# Designing a minibinder against a cyclic nucleotide-binding domain, change by change

The target is a cyclic nucleotide-binding domain-containing protein from an unclassified Elusimicrobiota bacterium.

Target sequence: MVYDKTPDELSWLLNFFMKVDMFSALSPEELYEVVRHIRKTNYRKDDRIVEQGTAGDSFFIISKGTAKAILKKDHKTVELGVLGPDQFFGEMALILDQPRSATVMAAEDLECFVLLKTDFQLLVSKNPVFAKIVQTASKERSSKINKKN

Starting binder sequence: MTKEEFIDQQIQEMLDLAKKKGMDSIELLAEIAEILIDLKEFFRDGEYDSLEEKKEDYEENAEPELKILLDAVFDNILEAVEEELAAQQ

The predicted pose of the binder on its target:
Amino acid sequence: MVYDKTPDELSWLLNFFMKVDMFSALSPEELYEVVRHIRKTNYRKDDRIVEQGTAGDSFFIISKGTAKAILKKDHKTVELGVLGPDQFFGEMALILDQPRSATVMAAEDLECFVLLKTDFQLLVSKNPVFAKIVQTASKERSSKINKKN
Amino acid sequence: MTKEEFIDQQIQEMLDLAKKKGMDSIELLAEIAEILIDLKEFFRDGEYDSLEEKKEDYEENAEPELKILLDAVFDNILEAVEEELAAQQ
């Protein structure tokens, strides 16, 4: 167990995961299994949390602070948006093997809850409900990715 | 305003529109921004026939959220084209 949640953190995380479509069909017991694998990580302003074009290996939930998403293409830099508490990014790392679509940087001191892809894959190996979630979400996304290639 | 500045403005307006509609996934925002960057050359060079063909290509397989944003973008571009042509008359 990587991180012991306080009762408030546990309640917050369980409620948060009901907002993420791919997890919304899980029972409370199954959501608790996901939450058990959540890690807590802090970043300083200007830290790169994920970098565009690299392999995705984690899903991130912002609990404190803000981050910004940046796209670089054809010598242009576009700020896609700012992410704050109760928002998330990188969920596609749990579903598909695709490069990160953008760079996400801490805009100030940032606290995230983090789910590693490898930890989620252990859940998939132990319980077919998680394998089904990945299969369903991957099927919905794969036609979109194939067209971009 | 230059045509390039107009497209840069459209990028920001579409990012704002997507957020207002709750369509704020990083993947969607990156996708619309990339499309607008690619269209910049066609709009800058006055290749307006290519713009309509590009719209059809992007929308053919796009998810409904992306189609909504693309429709809004192309409406703005076509309006700017009409204003440019009217000013030349």

Every structure and every verdict on binding below was computed by structure prediction; none was measured in a laboratory.

## 1. Glu27Asp/Glu65Arg

Does the Glu27Asp/Glu65Arg mutant bind the target less well than the running best, which here is the starting design?

Prediction: No, it binds about as well, and the running best stays as it was. Glu27, in the binder's second helix, lies against the target's Met92 with its negative charge uncomfortably near the target's Glu91. Asp27 keeps both features and adds a hydrogen bond to the target's Ser101. Residue 65, in the fourth helix, has no lasting contact with the target as Glu or as Arg. The shorter Asp probably changes little because it keeps the same charge in the same surroundings.

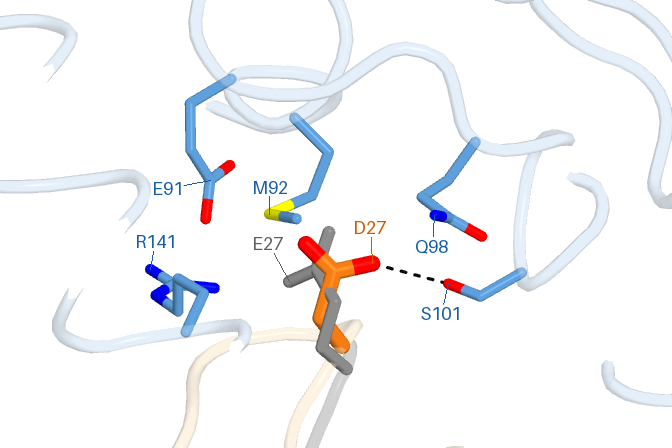
Close-up of Glu27Asp, with the old side chain in gray, the new one in orange, and the target's Glu91, Met92, Gln98, Ser101 and Arg141 in blue. Here and below, any dashes link polar atoms that lie close in one sampled model; the discussion ignores those that don't recur across predictions.

## 2. Glu27Met/Glu63Ala

In the computational model, does Glu27Met/Glu63Ala tighten or loosen the complex with the target?

Prediction: It loosens the complex, so neither change is kept. In the running best, Glu27 touches Met92 and sits near Glu91, while Glu63, in a loop, lies against the target's Lys144. The mutant has no reliably modelled position on the target, so its new contacts can't be read. One plausible cost is at residue 63, where Ala is short and has no charge to offer a lysine. The two changes came together, however, so the blame can't be divided.

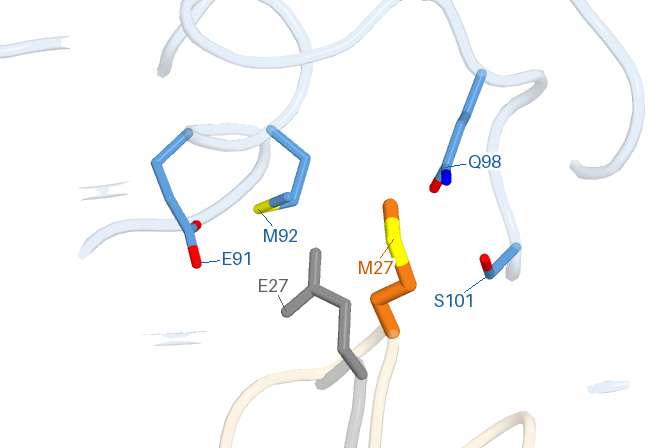
Close-up of Glu27Met, with the target's Glu91, Met92, Gln98 and Ser101.

## 3. Leu15Ile/Ala33Met

Does Leu15Ile/Ala33Met raise binding over the running best?

Prediction: It doesn't; it lowers it by a wide margin, and the starting design remains the running best. Leu15, in the first helix, rests on the target's Leu80. Ala33, in the second, only grazes Leu71, Val78 and Leu80. The model finds no dependable placement for the mutant. Met is much larger than Ala, so crowding at residue 33 is a reasonable suspicion, though the pair doesn't show which change matters more.

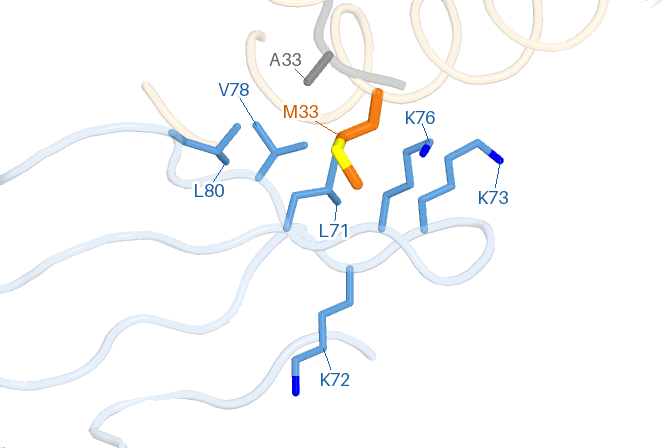
Close-up of Ala33Met, the mutant laid onto the earlier design's pose, with the target's Leu71, Lys72, Lys73, Lys76, Val78 and Leu80.

## 4. Glu63Ser

Does the Glu63Ser mutant bind the target less well than the running best?

Prediction: Yes, far less well, and Glu63 stays. This is a single change, so the modelled loss belongs to it, at least in this version of the binder. Glu63 sits in a loop against the target's Lys144, and the mutant has no trustworthy pose to compare. Ser is smaller and uncharged, so the likely cost is a negative partner for that lysine.

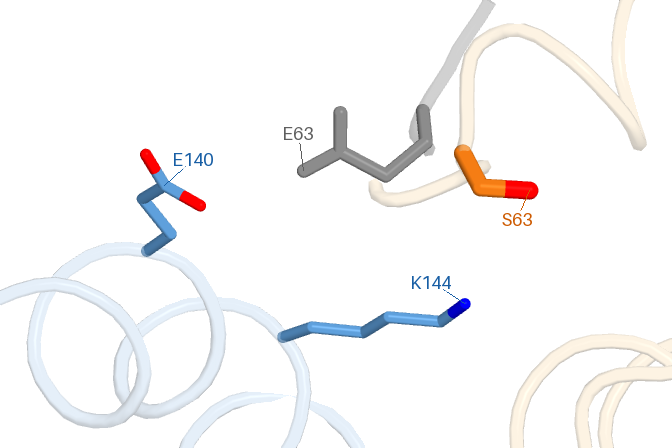
Close-up of Glu63Ser, the mutant laid onto the earlier design's pose, with the target's Glu140 and Lys144.

## 5. Lys19Tyr

In the computational model, does Lys19Tyr tighten or loosen the complex with the target?

Prediction: It loosens the complex, and the running best is unchanged. The side chain of Lys19, in the first helix, hydrogen-bonds to the backbone of the target's Leu80. Tyr19 makes no lasting contact with the target at all. Losing that hydrogen bond is the probable reason for the weaker prediction; Tyr is also polar at its tip, but in this model it doesn't replace the bond.

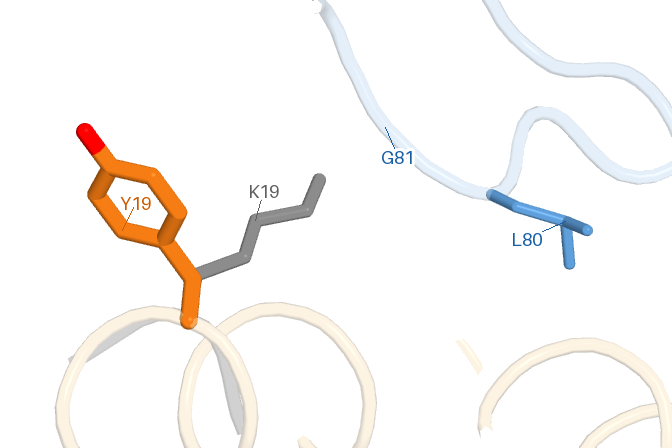
Close-up of Lys19Tyr, with the target's Leu80 and Gly81.

## 6. Ile68Glu/Ala87Glu

Does Ile68Glu/Ala87Glu raise binding over the running best?

Prediction: It doesn't; binding is about flat, and the changes are not carried forward. Both residues are in the binder's fourth helix, and neither has a steady contact with the target before or after. The one difference at the interface is elsewhere: the binder's Ile26 now also touches the target's Phe89. New charges probably matter little here because they sit away from the target.

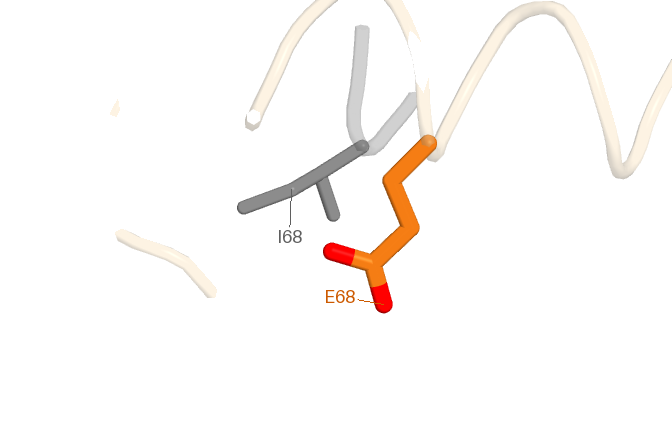
Close-up of Ile68Glu, where no target residue is close enough to be drawn.

## 7. Ile26Lys

Does the Ile26Lys mutant bind the target less well than the running best?

Prediction: Yes, far less well, so Ile26 stays. In the second helix, Ile26 nestles against the target's Ala69 and Leu83, two nonpolar residues. With Lys in its place, the model no longer gives a dependable pose. The probable reason is polarity: a charged side chain is a poor match for a greasy patch. As a single change, this one carries the whole predicted loss.

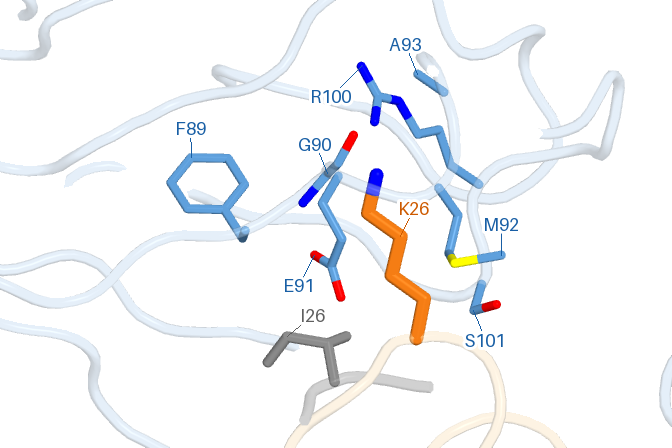
Close-up of Ile26Lys, the mutant laid onto the earlier design's pose, with the target's Phe89, Gly90, Glu91, Met92, Ala93, Arg100 and Ser101.

## 8. Asp38Phe/Glu63Phe

In the computational model, does Asp38Phe/Glu63Phe tighten or loosen the complex with the target?

Prediction: It loosens the complex severely, and the running best stands. Asp38, in the second helix, forms a salt bridge with the target's Lys73, despite having the target's Asp74 close by. Glu63 lies against Lys144. The mutant's own contacts are too uncertain to describe. Phe is uncharged, so both lysines likely lose a negative partner, but the two effects can't be separated.

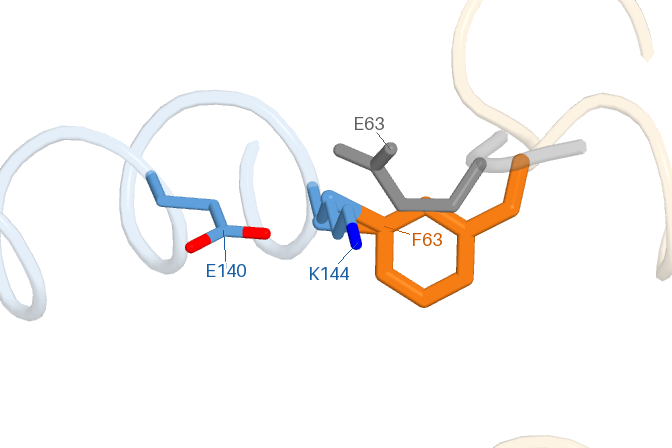
Close-up of Glu63Phe, with the target's Glu140 and Lys144.

## 9. Asp38Ser/Lys40Arg

Does Asp38Ser/Lys40Arg raise binding over the running best?

Prediction: It doesn't; it lowers it greatly, and both original residues stay. Asp38 holds its salt bridge with Lys73. Lys40, further along the same helix, lies against the target's Lys76, placing two positive charges together. No credible pose emerges for the mutant. Ser can't form the salt bridge, and Arg keeps the positive charge beside Lys76, so a poorer match of charges is the likely theme, with the shares unknown.

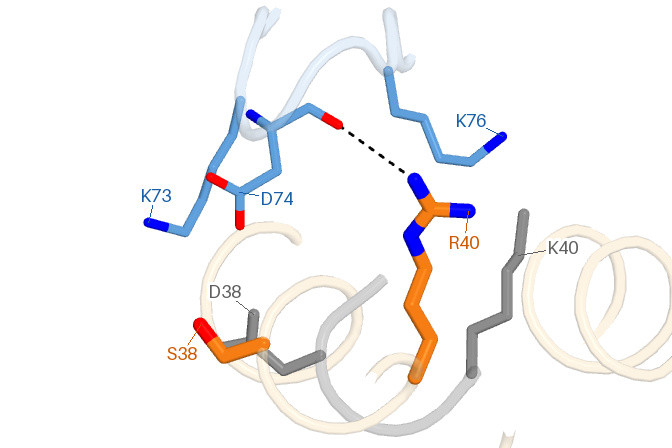
Close-up of Lys40Arg and Asp38Ser, with the target's Lys73, Asp74 and Lys76.

## 10. Leu15Ile/Leu29Phe

Does the Leu15Ile/Leu29Phe mutant bind the target less well than the running best?

Prediction: Yes, far less well, and the starting design is still the running best. Leu15 in the first helix and Leu29 in the second both press on the target's Leu80. The mutant's placement is not reliable. All the side chains involved are nonpolar, so the problem may be one of shape and size, but the contacts don't settle it or single out either change.

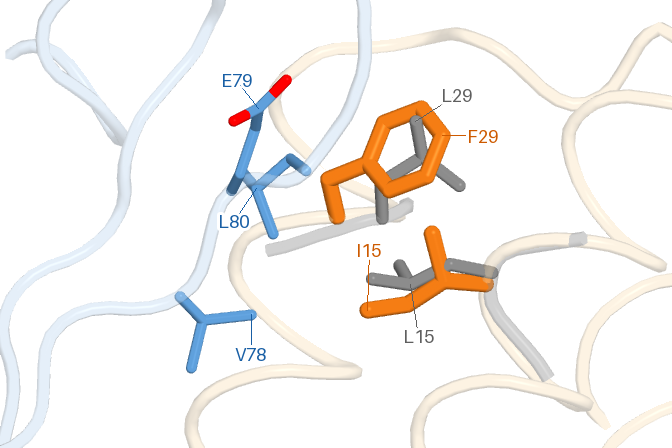
Close-up of Leu29Phe and Leu15Ile, the mutant laid onto the earlier design's pose, with the target's Val78, Glu79 and Leu80.

## 11. Lys40Leu

In the computational model, does Lys40Leu tighten or loosen the complex with the target?

Prediction: It tightens the complex by a wide margin, and Lys40Leu is carried forward in a new running best. Lys40 had lain against the target's Lys76, like charge to like charge. Leu40 itself makes no lasting contact. Instead, the binder's Glu4 now forms a salt bridge with Lys76 and Ile7 rests on it, although Arg44 comes near with another positive charge and Leu15 loses Leu80. Removing a repelling charge probably makes Lys76 easier to engage.

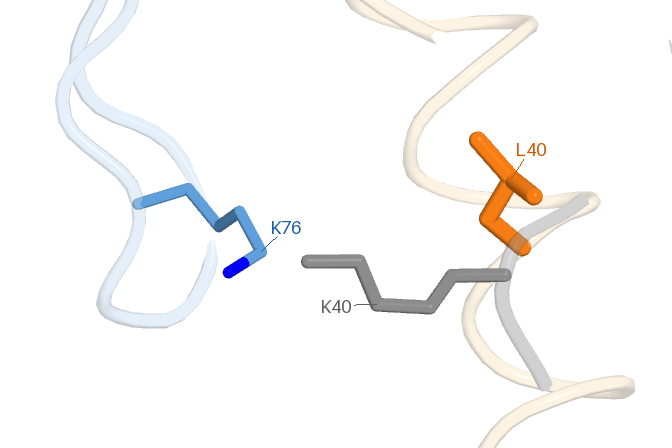
Close-up of Lys40Leu, with the target's Lys76.

## 12. Asn61Tyr/Leu66Lys

Does Asn61Tyr/Leu66Lys raise binding over the running best?

Prediction: It doesn't; it lowers it, and the running best keeps only Lys40Leu. Asn61, in the third helix, lightly meets the target's Asn146 and Lys147, while Leu66, in the fourth, sits against Ile145. Neither replacement keeps a steady contact, and Glu63 also loses its touch on the target's Ser143. Swapping greasy Leu for charged Lys beside an isoleucine is a likely cost, but Asn61Tyr may contribute too.

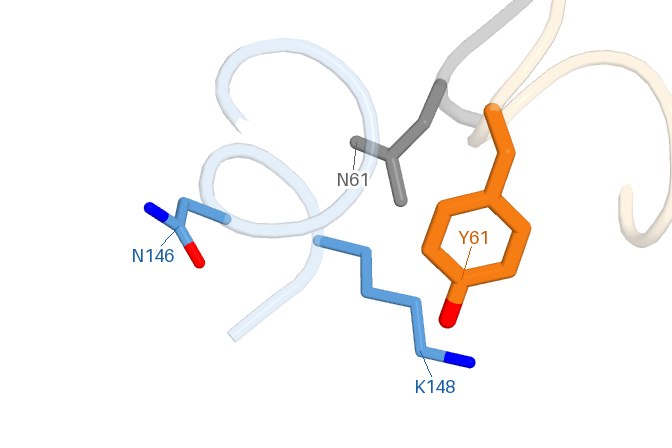
Close-up of Asn61Tyr, with the target's Asn146 and Lys148.

## 13. Glu27Asp

Does the Glu27Asp mutant bind the target less well than the running best?

Prediction: No, about as well, and the change is not adopted. Now tested alone and alongside Leu40, Asp27 still touches Met92, still sits near the like-charged Glu91, and again gains a hydrogen bond to Ser101. That extra bond brings no clear predicted benefit, perhaps because the unfavorable charge pairing remains.

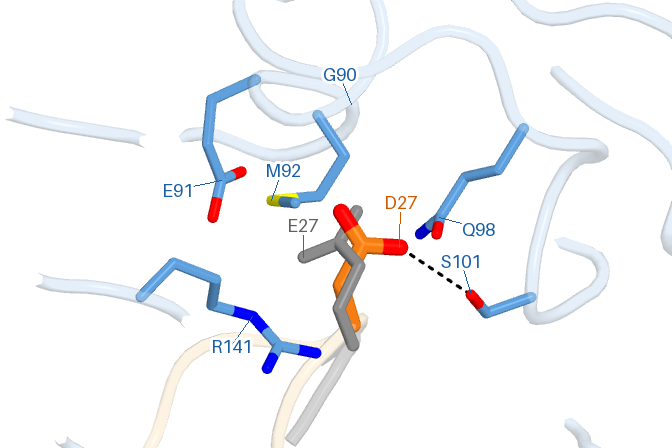
Close-up of Glu27Asp, with the target's Gly90, Glu91, Met92, Gln98, Ser101 and Arg141.

## 14. Leu28Gly/Arg44Gly

In the computational model, does Leu28Gly/Arg44Gly tighten or loosen the complex with the target?

Prediction: It loosens the complex drastically, and the running best is unchanged. Leu28, in the second helix, covers the target's Lys144 and Ile145; Arg44, at the far end of that helix, is near Lys76. Both contacts vanish, and so do those of Glu63 with Lys144 and Leu66 with Ile145. Gly has no side chain to fill Leu28's place, which may explain much of the loss, though the pair was never split.

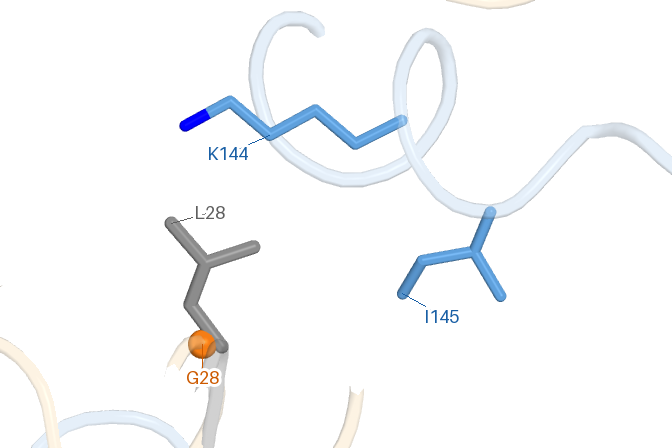
Close-up of Leu28Gly, with the target's Lys144 and Ile145.

## 15. Ile7Asn/Met23Trp

Does Ile7Asn/Met23Trp raise binding over the running best?

Prediction: It doesn't; it lowers it heavily, and neither change is kept. Ile7, in the first helix, rests on the target's Lys76, and Met23, in a loop, makes light contact with Lys144. The mutant can't be placed with confidence. Asn offers less nonpolar surface than Ile, and Trp is far bulkier than Met; either could be responsible.

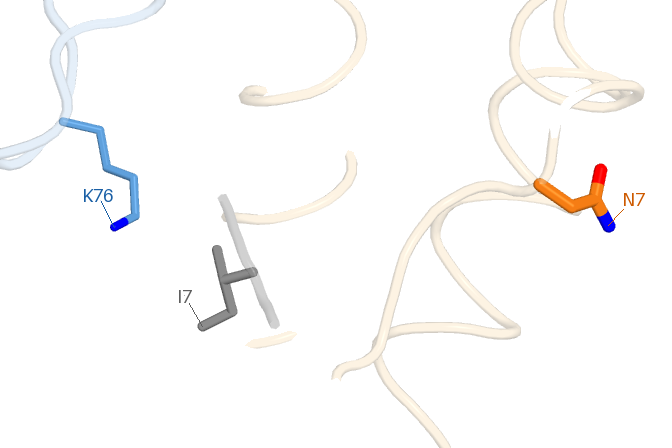
Close-up of Ile7Asn, the mutant laid onto the earlier design's pose, with the target's Lys76.

## 16. Gln12Arg/Ala33His

Does the Gln12Arg/Ala33His mutant bind the target less well than the running best?

Prediction: Yes, far less well, and the running best holds. The side chain of Gln12, in the first helix, hydrogen-bonds to the backbone of the target's Glu79. Ala33 makes slight contact with Leu71, Val78 and Leu80. The model offers no sound pose for the mutant. His is larger and more polar than Ala, a doubtful fit among those nonpolar neighbors, but Gln12Arg could be just as much to blame.

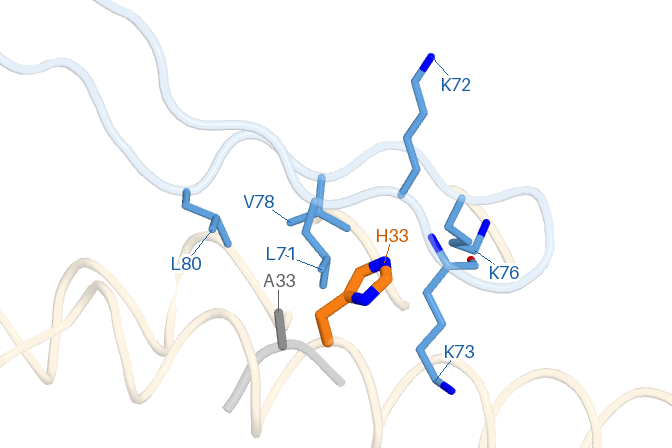
Close-up of Ala33His, the mutant laid onto the earlier design's pose, with the target's Leu71, Lys72, Lys73, Lys76, Val78 and Leu80.

## 17. Glu27Asp/Glu63Ser

In the computational model, does Glu27Asp/Glu63Ser tighten or loosen the complex with the target?

Prediction: It tightens the complex, and both changes join Lys40Leu in a new running best. Asp27 gains its familiar hydrogen bond to Ser101. Glu63 had touched Ser143, Lys144 and Ile145; the side chain of Ser63 hydrogen-bonds to Lys144's backbone, while its own backbone bonds with that of Ile145. Ser63 also touches Ile145 and Asn146, and Ile26 now reaches Leu80. These hydrogen bonds may make up for the lost charge. Glu27Asp alone was flat on this same background, so the gain seems to need Ser63, whether by itself or with Asp27.

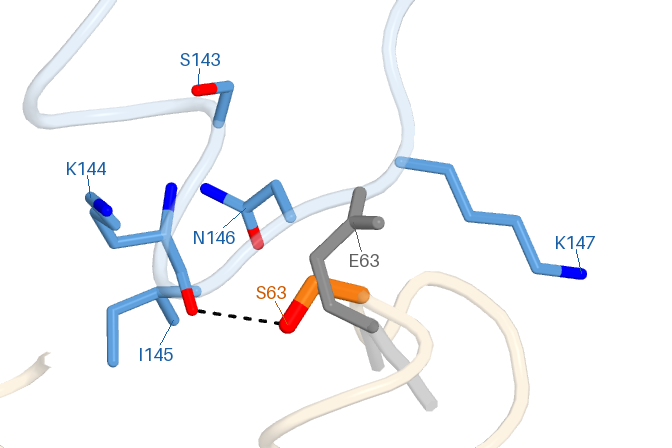
Close-up of Glu63Ser, with the target's Ser143, Lys144, Ile145, Asn146 and Lys147.

## 18. Ile7Met/Arg44Met

Does Ile7Met/Arg44Met raise binding over the running best?

Prediction: It doesn't; binding is about flat, and the changes are left out. Met7 still rests on Lys76, as Ile7 did. Arg44 had brought a positive charge near that same lysine, and Met44 has no steady contact. Met is nonpolar like Ile, which probably explains why residue 7 keeps its role. Removing Arg44's like charge brings no visible gain.

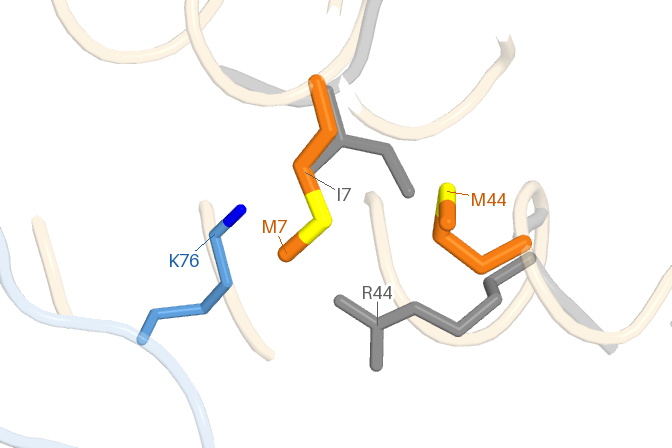
Close-up of Ile7Met and Arg44Met, with the target's Lys76.

## 19. Asp27Glu/Glu41Arg

Does the Asp27Glu/Glu41Arg mutant bind the target less well than the running best?

Prediction: Yes, far less well, so Asp27 and Glu41 stay. Asp27 touches Met92 and bonds to Ser101; Glu41, in the same helix, sits near the like-charged Asp74. The mutant has no dependable pose. Glu and Asp scored alike at residue 27 earlier, which casts suspicion on Glu41Arg, but that comparison predates Ser63. Since Arg should suit Asp74 better on charge alone, the contacts don't explain the result.

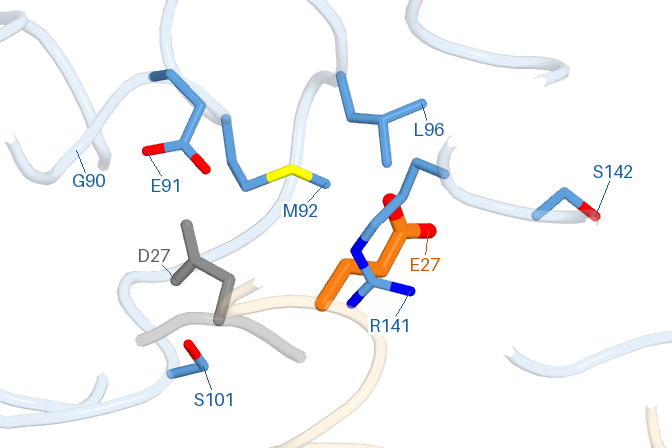
Close-up of Asp27Glu, the mutant laid onto the earlier design's pose, with the target's Gly90, Glu91, Met92, Leu96, Ser101, Arg141 and Ser142.

## The final design

The overall best is the starting design with Glu27Asp/Lys40Leu/Glu63Ser, predicted to bind far better than the start.

Final binder sequence: MTKEEFIDQQIQEMLDLAKKKGMDSIDLLAEIAEILIDLLEFFRDGEYDSLEEKKEDYEENASPELKILLDAVFDNILEAVEEELAAQQ

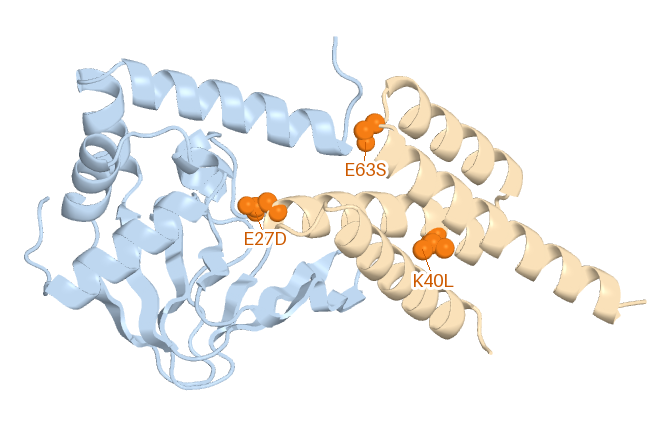
The whole final complex, with the target in pale blue, the binder in pale orange, and the side chains that differ from the start as orange spheres.

## What this target wants from a binder

The predictions favor a nonpolar core flanked by well-placed charges. Ile26 should stay greasy against Ala69, Leu80 and Leu83, since Lys there is predicted to be very costly. Leu28 and Leu66 meet Ile145, and Leu29 meets Leu80; changes at all three lost, though always in pairs. Residue 7 accepts Ile or Met against Lys76, while Asn failed alongside another change. Ala33 is best left small: both larger replacements did badly, again in company.

The target's lysines favor negative partners. In the final model Glu4 and Asp8 pair with Lys76, and Asp38 with Lys73. Both mutants that lost Asp38 fared far worse, though neither tested it alone. The clearest thing to avoid is a positive charge at residue 40, where replacing Lys with Leu brought a large predicted gain.

Polar side chains earn their place by reaching the target's backbone, as Lys19 does at Leu80 and Gln12 at Glu79. The evidence is firmer for Lys19, which was changed alone. Residue 27 takes Asp or Glu about equally in the direct comparisons. Residue 63 depends on its surroundings: Ser was poor in the starting design, yet part of a gain once Leu40 and Asp27 were present. A change that fails in one version of a binder may therefore deserve another look in a later one.